Shaping a nanobody against creatinine amidohydrolase

The surface this nanobody covers on creatinine amidohydrolase, an enzyme from Alphaproteobacteria, is built from several helices and their neighboring loops, including the start of the chain. It mixes small nonpolar side chains and aromatic rings with charged groups.

The target sequence: MTNKQRRVWWGDFKAADFASIDPEATIAVIPVAAIEQHGPHLPVSTDLTIMEGILAEVFAQLPENLDARFLPIQAVGKSDEHIHAPGTLSLPANMLVDAWTELGASIARAGIRKFVFVTSHGGNEEVMGIVSRELRVRFGAMSVRSSWGRFGHPDDLYPAREIQLGIHGGDVETSLMLHFRPELVDMAKAQDFTSSFERAESAFDQLRSHGPHGFSWIASDLNPHGVVGNAAVATAEKGRLTATLQAKGFVRLLQDIRKARLADWIV

The starting nanobody, 117 residues long: QLQLVESGGGLVQAGGSMRLSCAASGFIGGVIMGWHRQAPGKQRELVAKIANEGTNYDDSVKGRFTISRDNTKNTVYLQMNSLKVEDTAVYYCAANVVRYYGTERYWGQGTQVTVSS

A model of the two together, with the target as the first chain:
Amino acid sequence: MTNKQRRVWWGDFKAADFASIDPEATIAVIPVAAIEQHGPHLPVSTDLTIMEGILAEVFAQLPENLDARFLPIQAVGKSDEHIHAPGTLSLPANMLVDAWTELGASIARAGIRKFVFVTSHGGNEEVMGIVSRELRVRFGAMSVRSSWGRFGHPDDLYPAREIQLGIHGGDVETSLMLHFRPELVDMAKAQDFTSSFERAESAFDQLRSHGPHGFSWIASDLNPHGVVGNAAVATAEKGRLTATLQAKGFVRLLQDIRKARLADWIV
Amino acid sequence: QLQLVESGGGLVQAGGSMRLSCAASGFIGGVIMGWHRQAPGKQRELVAKIANEGTNYDDSVKGRFTISRDNTKNTVYLQMNSLKVEDTAVYYCAANVVRYYGTERYWGQGTQVTVSS
């Protein structure tokens, strides 16, 4: 009978546990989040809280033979689209590129060659892309860029309009927060926060707020509350189902990365 | 600070069933809940843990024990079937709260389970 607690956090391993790394087996996970405005109904810690909550689900179901070591969550990211709102914390993109690249270099010194960045915040994705490529170039690493939303949403749980346009503080994020930290959510202030650009498809042939030809807005350009999406219909049950699907997807991604041989894909 | 109170322990014959409950003083969504046990003179050992729906069980209890949760009642359960004398222990509820810097752990005071032959 074994009752040993599975170690998941980088900081729980001892130095000797890094002395004989198999670069095909060990995966470093770099979770990145944000502290930024999420409208009148959600705390500035929403992206951080979602990361904490979904990681808890991931930790509960990691396969015993999967050596995934999670760095501390990078709590502050790039939140320039929210910089004019009080309580938003944002670091410059070039500072984040340097910092996260150097974290990757430190991980590579242990002999690790499989990296996963996972974000709870869309504004981090450009920085992650630059850093992820740099790690491939400098260390010959398999470096993966991931986000919770890329694993999708349960069927029929959210209207297509919500998935397309509810990009900040809407039904999905509010539902997740109701599941994880309902005491931090003020549903009395939750609204259907419509985007000023809902009519872009009828007004423009190619220009959009998102998609292949999206322009670089700040949150107040889209909605005076700095949020877009129908937060008023959020429920904790939708949050539970969404978190379950996304955590399971991430575990499957880690399993794919574990089985991918570096010589086959990193040539 | 999260407080945990176990209930449902007692005496049961081998082959019997028992259900333990753990009531939390606050909301447990996003919290990894678990059950540990400690037999006299032995180390405290993980029995089962659950987050949202992800579960993990010690090999000695797989197929016999089921962990579940009811977030509306802030309560976690351990259904124990096909009990064996070796399952005799004090059972502790644990809450593991994931934070950006690591995991904080909270314990209940425990409830005694005694399995008689």

Residues are numbered sequentially along each chain, not by an antibody scheme, and CDR1, CDR2 and CDR3 are the nanobody's binding loops. All structures and binding effects here are computed, not measured. Each variant is built on and compared with the reference, the best design so far.

Predicted binding to the target, given F27->Y in CDR1, rises. The phenylalanine lies against target H179, F180 and P182. Tyrosine stays against H179 and P182 and adds a hydrogen bond to the H179 backbone. Keeping the ring while gaining a polar anchor probably explains the benefit, and Y27 joins the reference.

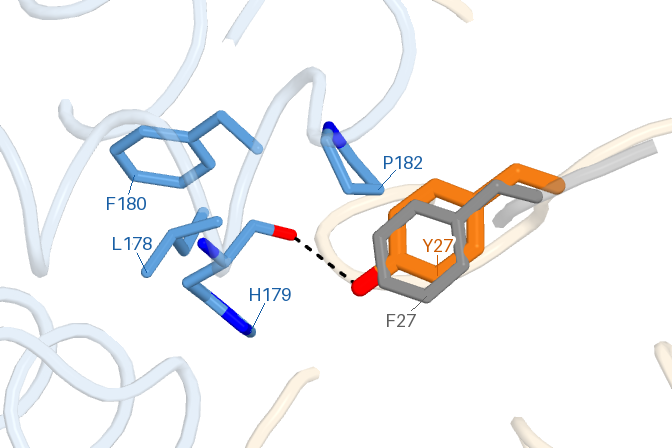
F27->Y beside target L178, H179, F180 and P182, with the old side chain gray, the new one orange and target residues blue. The close-ups each come from a single predicted structure, whose polar contacts are dashed; the discussion ignores those that don't recur across predictions.

With V98->N in CDR3, modelled binding suffers badly. Valine nestles among target W9, E52, A56 and F59, a largely nonpolar patch, while the variant has no reliable placement on the target. Burying an amide there would likely cost it its bonds to water with little in return.

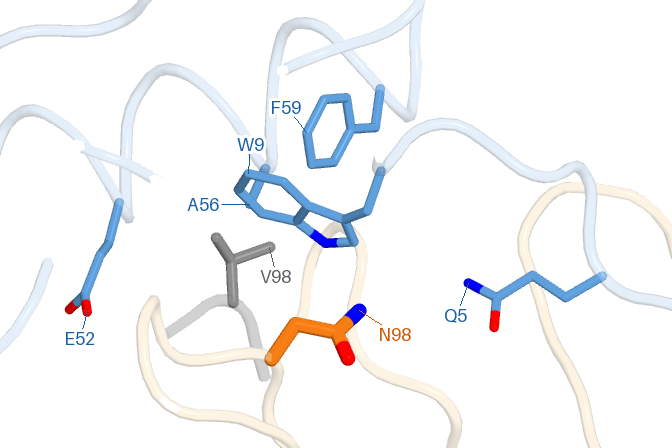
V98->N with target Q5, W9, E52, A56 and F59.

In terms of predicted binding, the V98->F variant is severely impaired. Phenylalanine offers target W9 and F59 a nonpolar partner, yet no dependable complex emerges. Together with the asparagine result, this suggests that the patch selects for size and shape as well as greasiness. V98 stays.

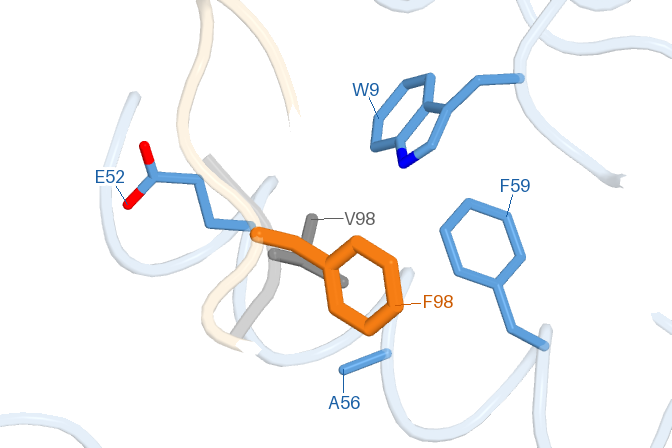
V98->F with target W9, E52, A56 and F59.

Against the target, N96->D in CDR3 makes for a better predicted binder. Asparagine has no consistent target contact, and aspartate only grazes target Q5. Elsewhere, binder A51 gains contact with target E57 while binder I32 loses target A60. These small shifts do not clearly explain the gain, but D96 is carried forward.

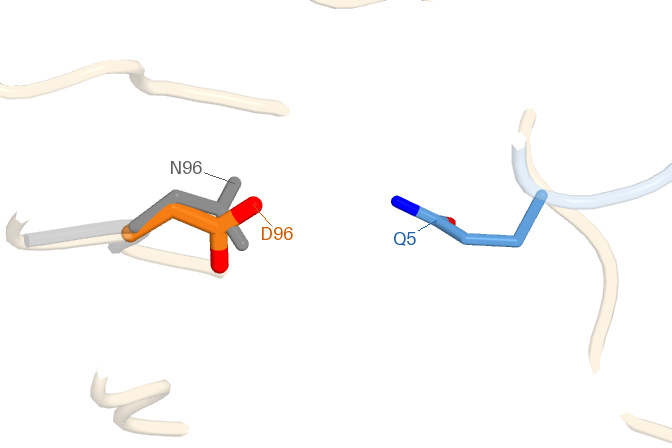
N96->D beside target Q5.

According to the structural model, E53->Q in CDR2 with Y100->I in CDR3 sharply decreases binding. In the reference, binder E53 forms salt bridges with target R240 and K248, while binder Y100 rests on target I73 and hydrogen bonds through its backbone to target E52 and I73. The variant cannot be placed with confidence. Losing the charge, the ring or both could be responsible.

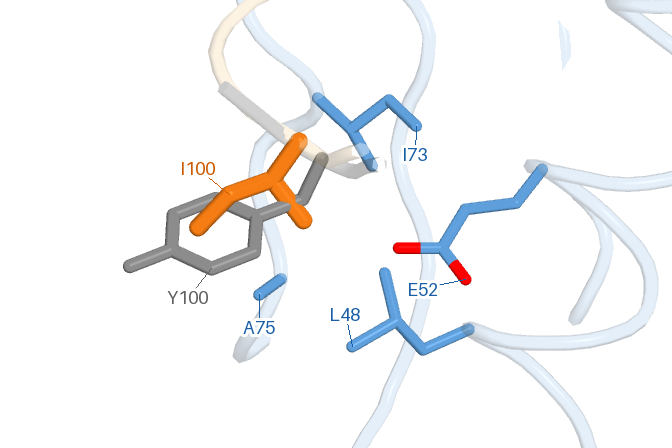
Y100->I with target L48, E52, I73 and A75.

Computed binding, given E53->D alone, drops. Aspartate still touches target T244, but both salt bridges and a backbone hydrogen bond to target E57 disappear, and contacts shift at binder Y27 and N52. Since the charge is the same, the likely problem is reach: aspartate is one carbon shorter. E53 stays.

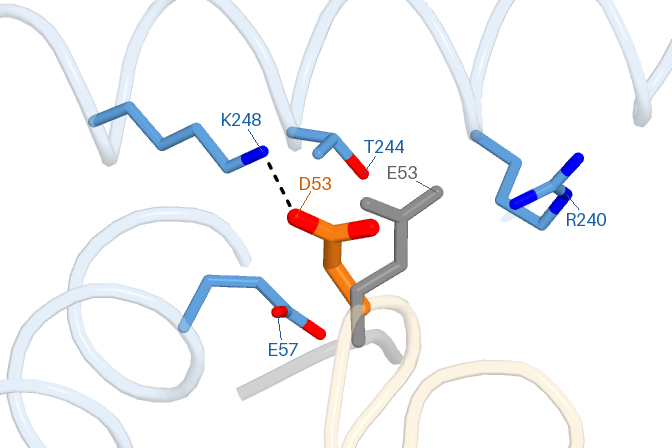
E53->D with target E57, R240, T244 and K248.

As for G29->E in CDR1, predicted binding suffers heavily. Glycine just brushes target H179 and F180, and the variant finds no convincing bound position. There may be no room for a charged side chain, or the loop may need a backbone shape that glycine adopts easily.

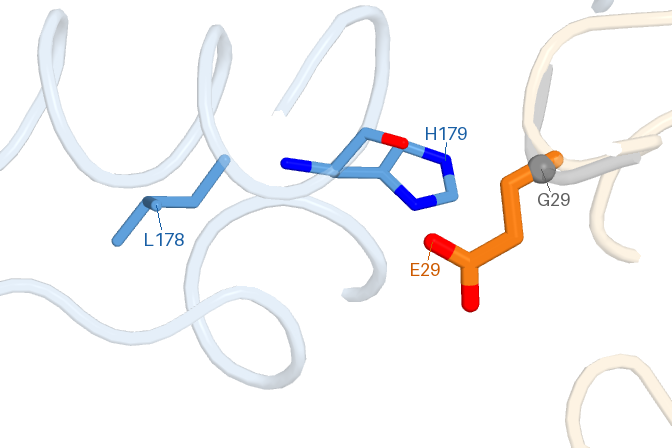
G29->E beside target L178 and H179.

Binding-wise, the I32->T variant is predicted to be greatly impaired. This CDR1 isoleucine leans on target A56, in a helix, and with threonine the complex becomes uncertain. Threonine keeps the branching but is smaller and more polar, which probably makes it a poor cover for this nonpolar spot.

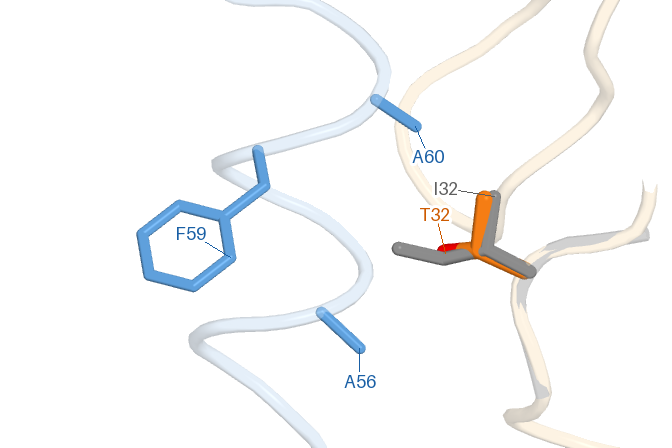
I32->T, laid onto the reference pose, with target A56, F59 and A60.

Pairing A51->N in CDR2 with R105->H in CDR3 makes for a much worse binder in the model. Binder A51 sits against target E57, and binder R105 only skims target Q5. The variant yields no trustworthy structure of the complex. Crowding at position 51 is plausible, but the two effects cannot be separated.

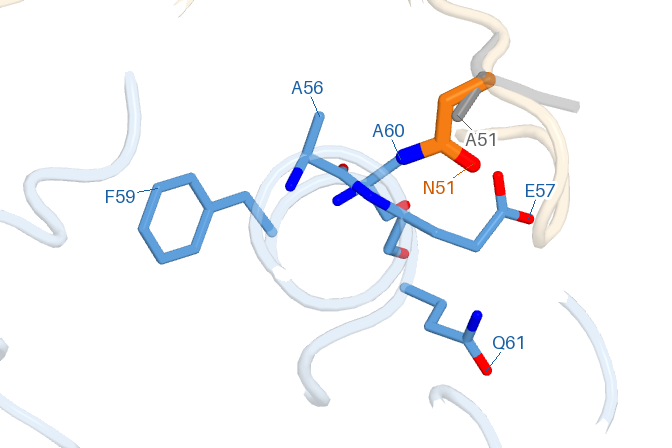
A51->N, laid onto the reference pose, with target A56, E57, F59, A60 and Q61.

According to the model, N52->G with G54->A, both in CDR2, increases binding. Both old residues make backbone hydrogen bonds to target E57, and N52 also contacts target R240 and T244. Afterward, G52 hardly meets E57, and A54 rests on target Q61. Binder Y27 and K49 pick up target F180 and A60 respectively, while binder E53 loses its bridge to target K248. Better packing may outweigh the lost polar bonds, though neither change can be credited alone. Both enter the reference.

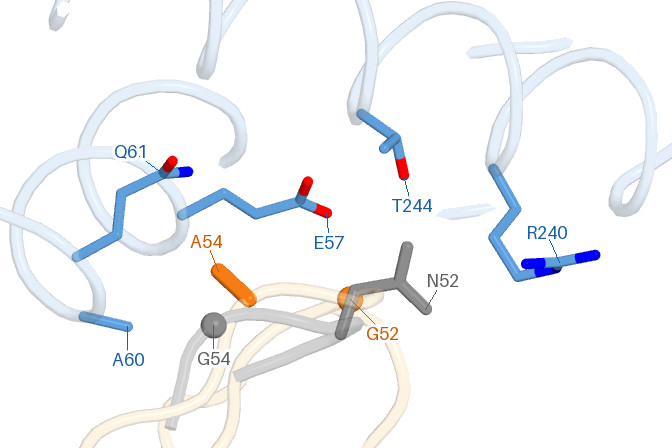
N52->G and G54->A with target E57, A60, Q61, R240 and T244.

Expected binding, given R105->E, stays about level. Either side chain makes only glancing contact with target Q5, which may be why reversing the charge matters so little. Binder I32 gains target F59 as binder Y27 loses target F180. The reference keeps R105.

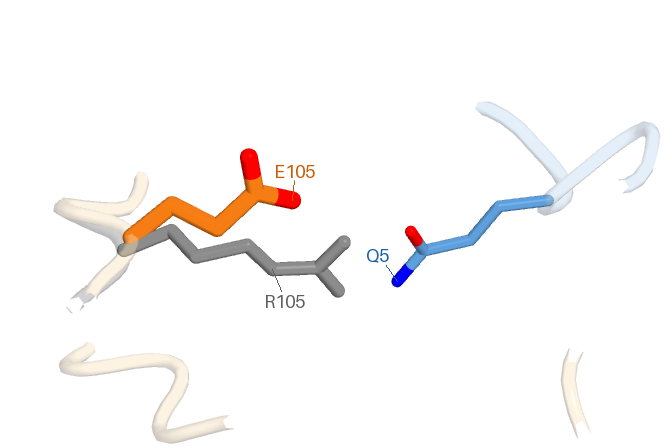
R105->E beside target Q5.

With R99->F and Y100->E together in CDR3, computed binding suffers greatly. Binder R99 lies near target R181, so replacing it removes a possible repulsion, but the variant has no well-defined docking. Glutamate at position 100 would put a negative charge near target E52 and take the ring away from target I73. That could be the cost, although the change at 99 may also contribute.

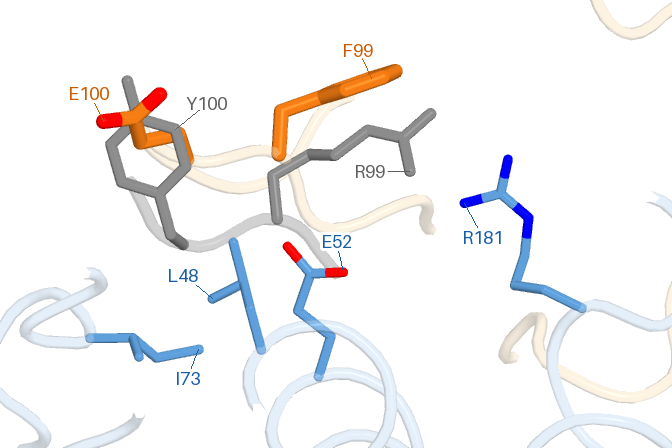
R99->F and Y100->E, laid onto the reference pose, with target L48, E52, I73 and R181.

In predicted binding, the G30->A variant is essentially unchanged. This CDR1 glycine lightly touches target A56, H179 and F180. Alanine settles against F180, and binder I32 gains target F59. The extra methyl group seems to fit without helping, so G30 stays.

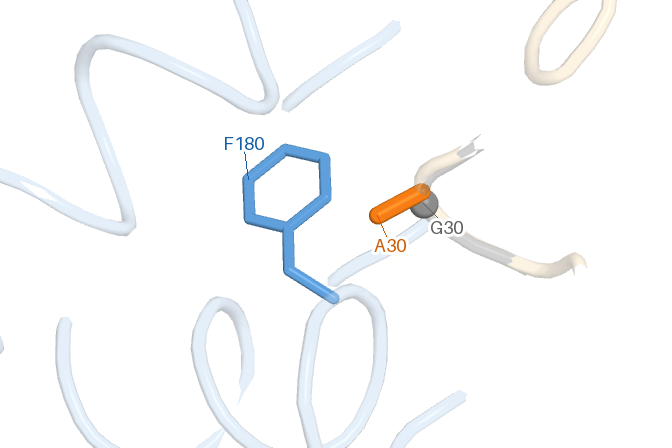
G30->A beside target F180.

Against the target, T103->W in CDR3 makes for a far worse predicted binder. Threonine hydrogen bonds to target W9, whereas the variant cannot be reliably positioned. Tryptophan removes the hydroxyl and adds a large ring system, which likely crowds the patch that binder V98 also uses.

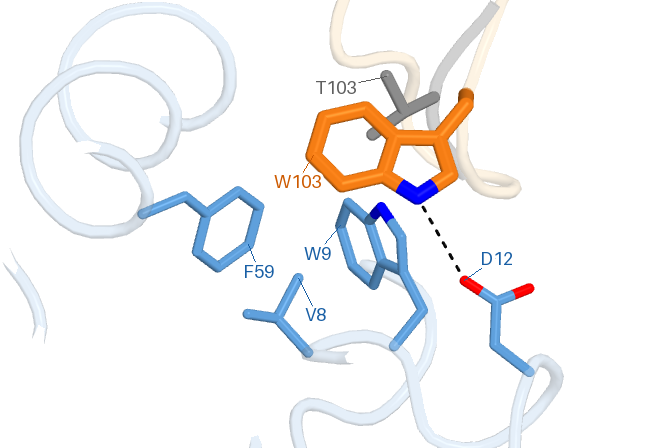
T103->W with target V8, W9, D12 and F59.

In the structural model, K49->L in CDR2 with Y100->F in CDR3 increases binding. Lysine lies against target A60, while leucine only grazes target Q5. Phenylalanine preserves tyrosine's backbone bonds and its contact with target I73, so the hydroxyl looks dispensable. Binder I32 gains target F59, but that also happens in variants that bring no benefit. The contacts leave the improvement unexplained, and both changes are carried forward.

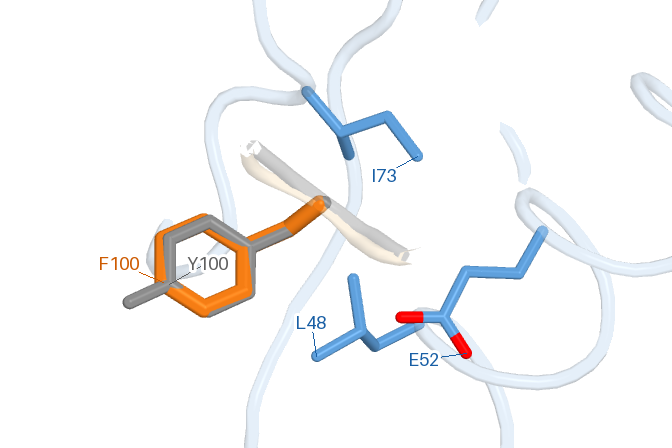
Y100->F with target L48, E52 and I73.

Predicted binding, given A51->L and N56->L in CDR2, drops steeply. Binder A51 presses on target E57, binder N56 is at the fringe of target A60 and L62, and the variant has no credible bound arrangement. A larger residue at 51 may again be too bulky, but this change is never tested alone.

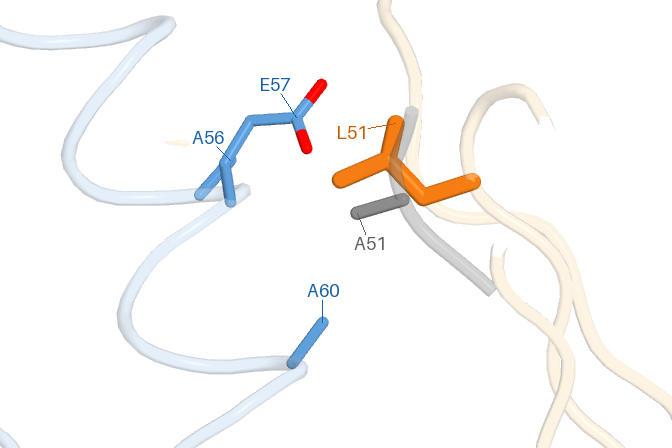
A51->L with target A56, E57 and A60.

On the matter of G29->D in CDR1 with L49->G in CDR2, modelled binding suffers severely. The old residues make only faint contact, with target H179 and Q5 respectively, and the variant's placement is unresolved. The result echoes the earlier acidic change at 29, though glycine at 49 could also loosen the nanobody's own fold.

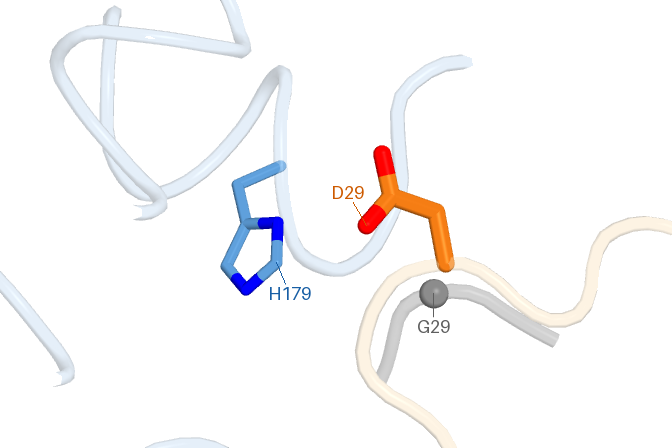
G29->D beside target H179.

The best design overall carries F27->Y, K49->L, N52->G, G54->A, N96->D and Y100->F. It is predicted to bind far better than the start, and its interface is modelled with confidence.

Its sequence: QLQLVESGGGLVQAGGSMRLSCAASGYIGGVIMGWHRQAPGKQRELVALIAGEATNYDDSVKGRFTISRDNTKNTVYLQMNSLKVEDTAVYYCAADVVRFYGTERYWGQGTQVTVSS

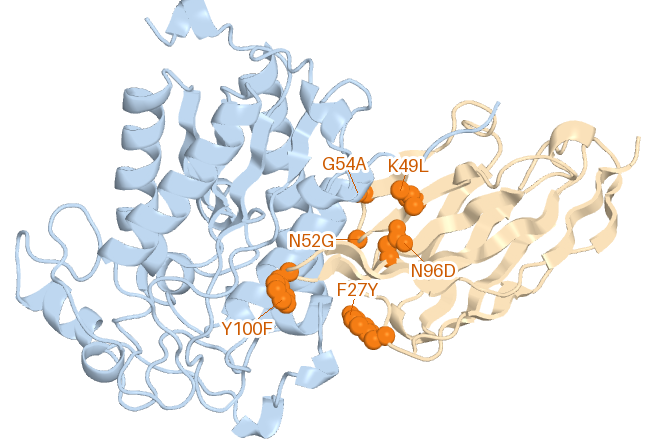
The whole final complex, with the target pale blue, the binder pale orange and side chains that differ from the start as orange spheres.

For this target, the predictions favor compact nonpolar side chains at binder positions 32 and 98, where isoleucine and valine cover target A56 and F59, with binder T103 hydrogen bonding to target W9 nearby. They favor tyrosine at 27, for its ring and its bond to the target H179 backbone, and glutamate at 53, long enough to reach target R240. At 100, the better designs keep an aromatic ring on target I73 and backbone bonds to target E52 and I73. Aspartate at 96 and the small pair G52 and A54 are also preferred, for less certain reasons, while binder positions 30 and 105 show some tolerance.

The predictions argue against polar replacements at 32 or 98, large rings at 98 or 103, a shorter acid at 53, and an acid in place of glycine at 29. More tentatively, since the evidence comes from paired changes, they favor keeping position 51 small and position 100 aromatic.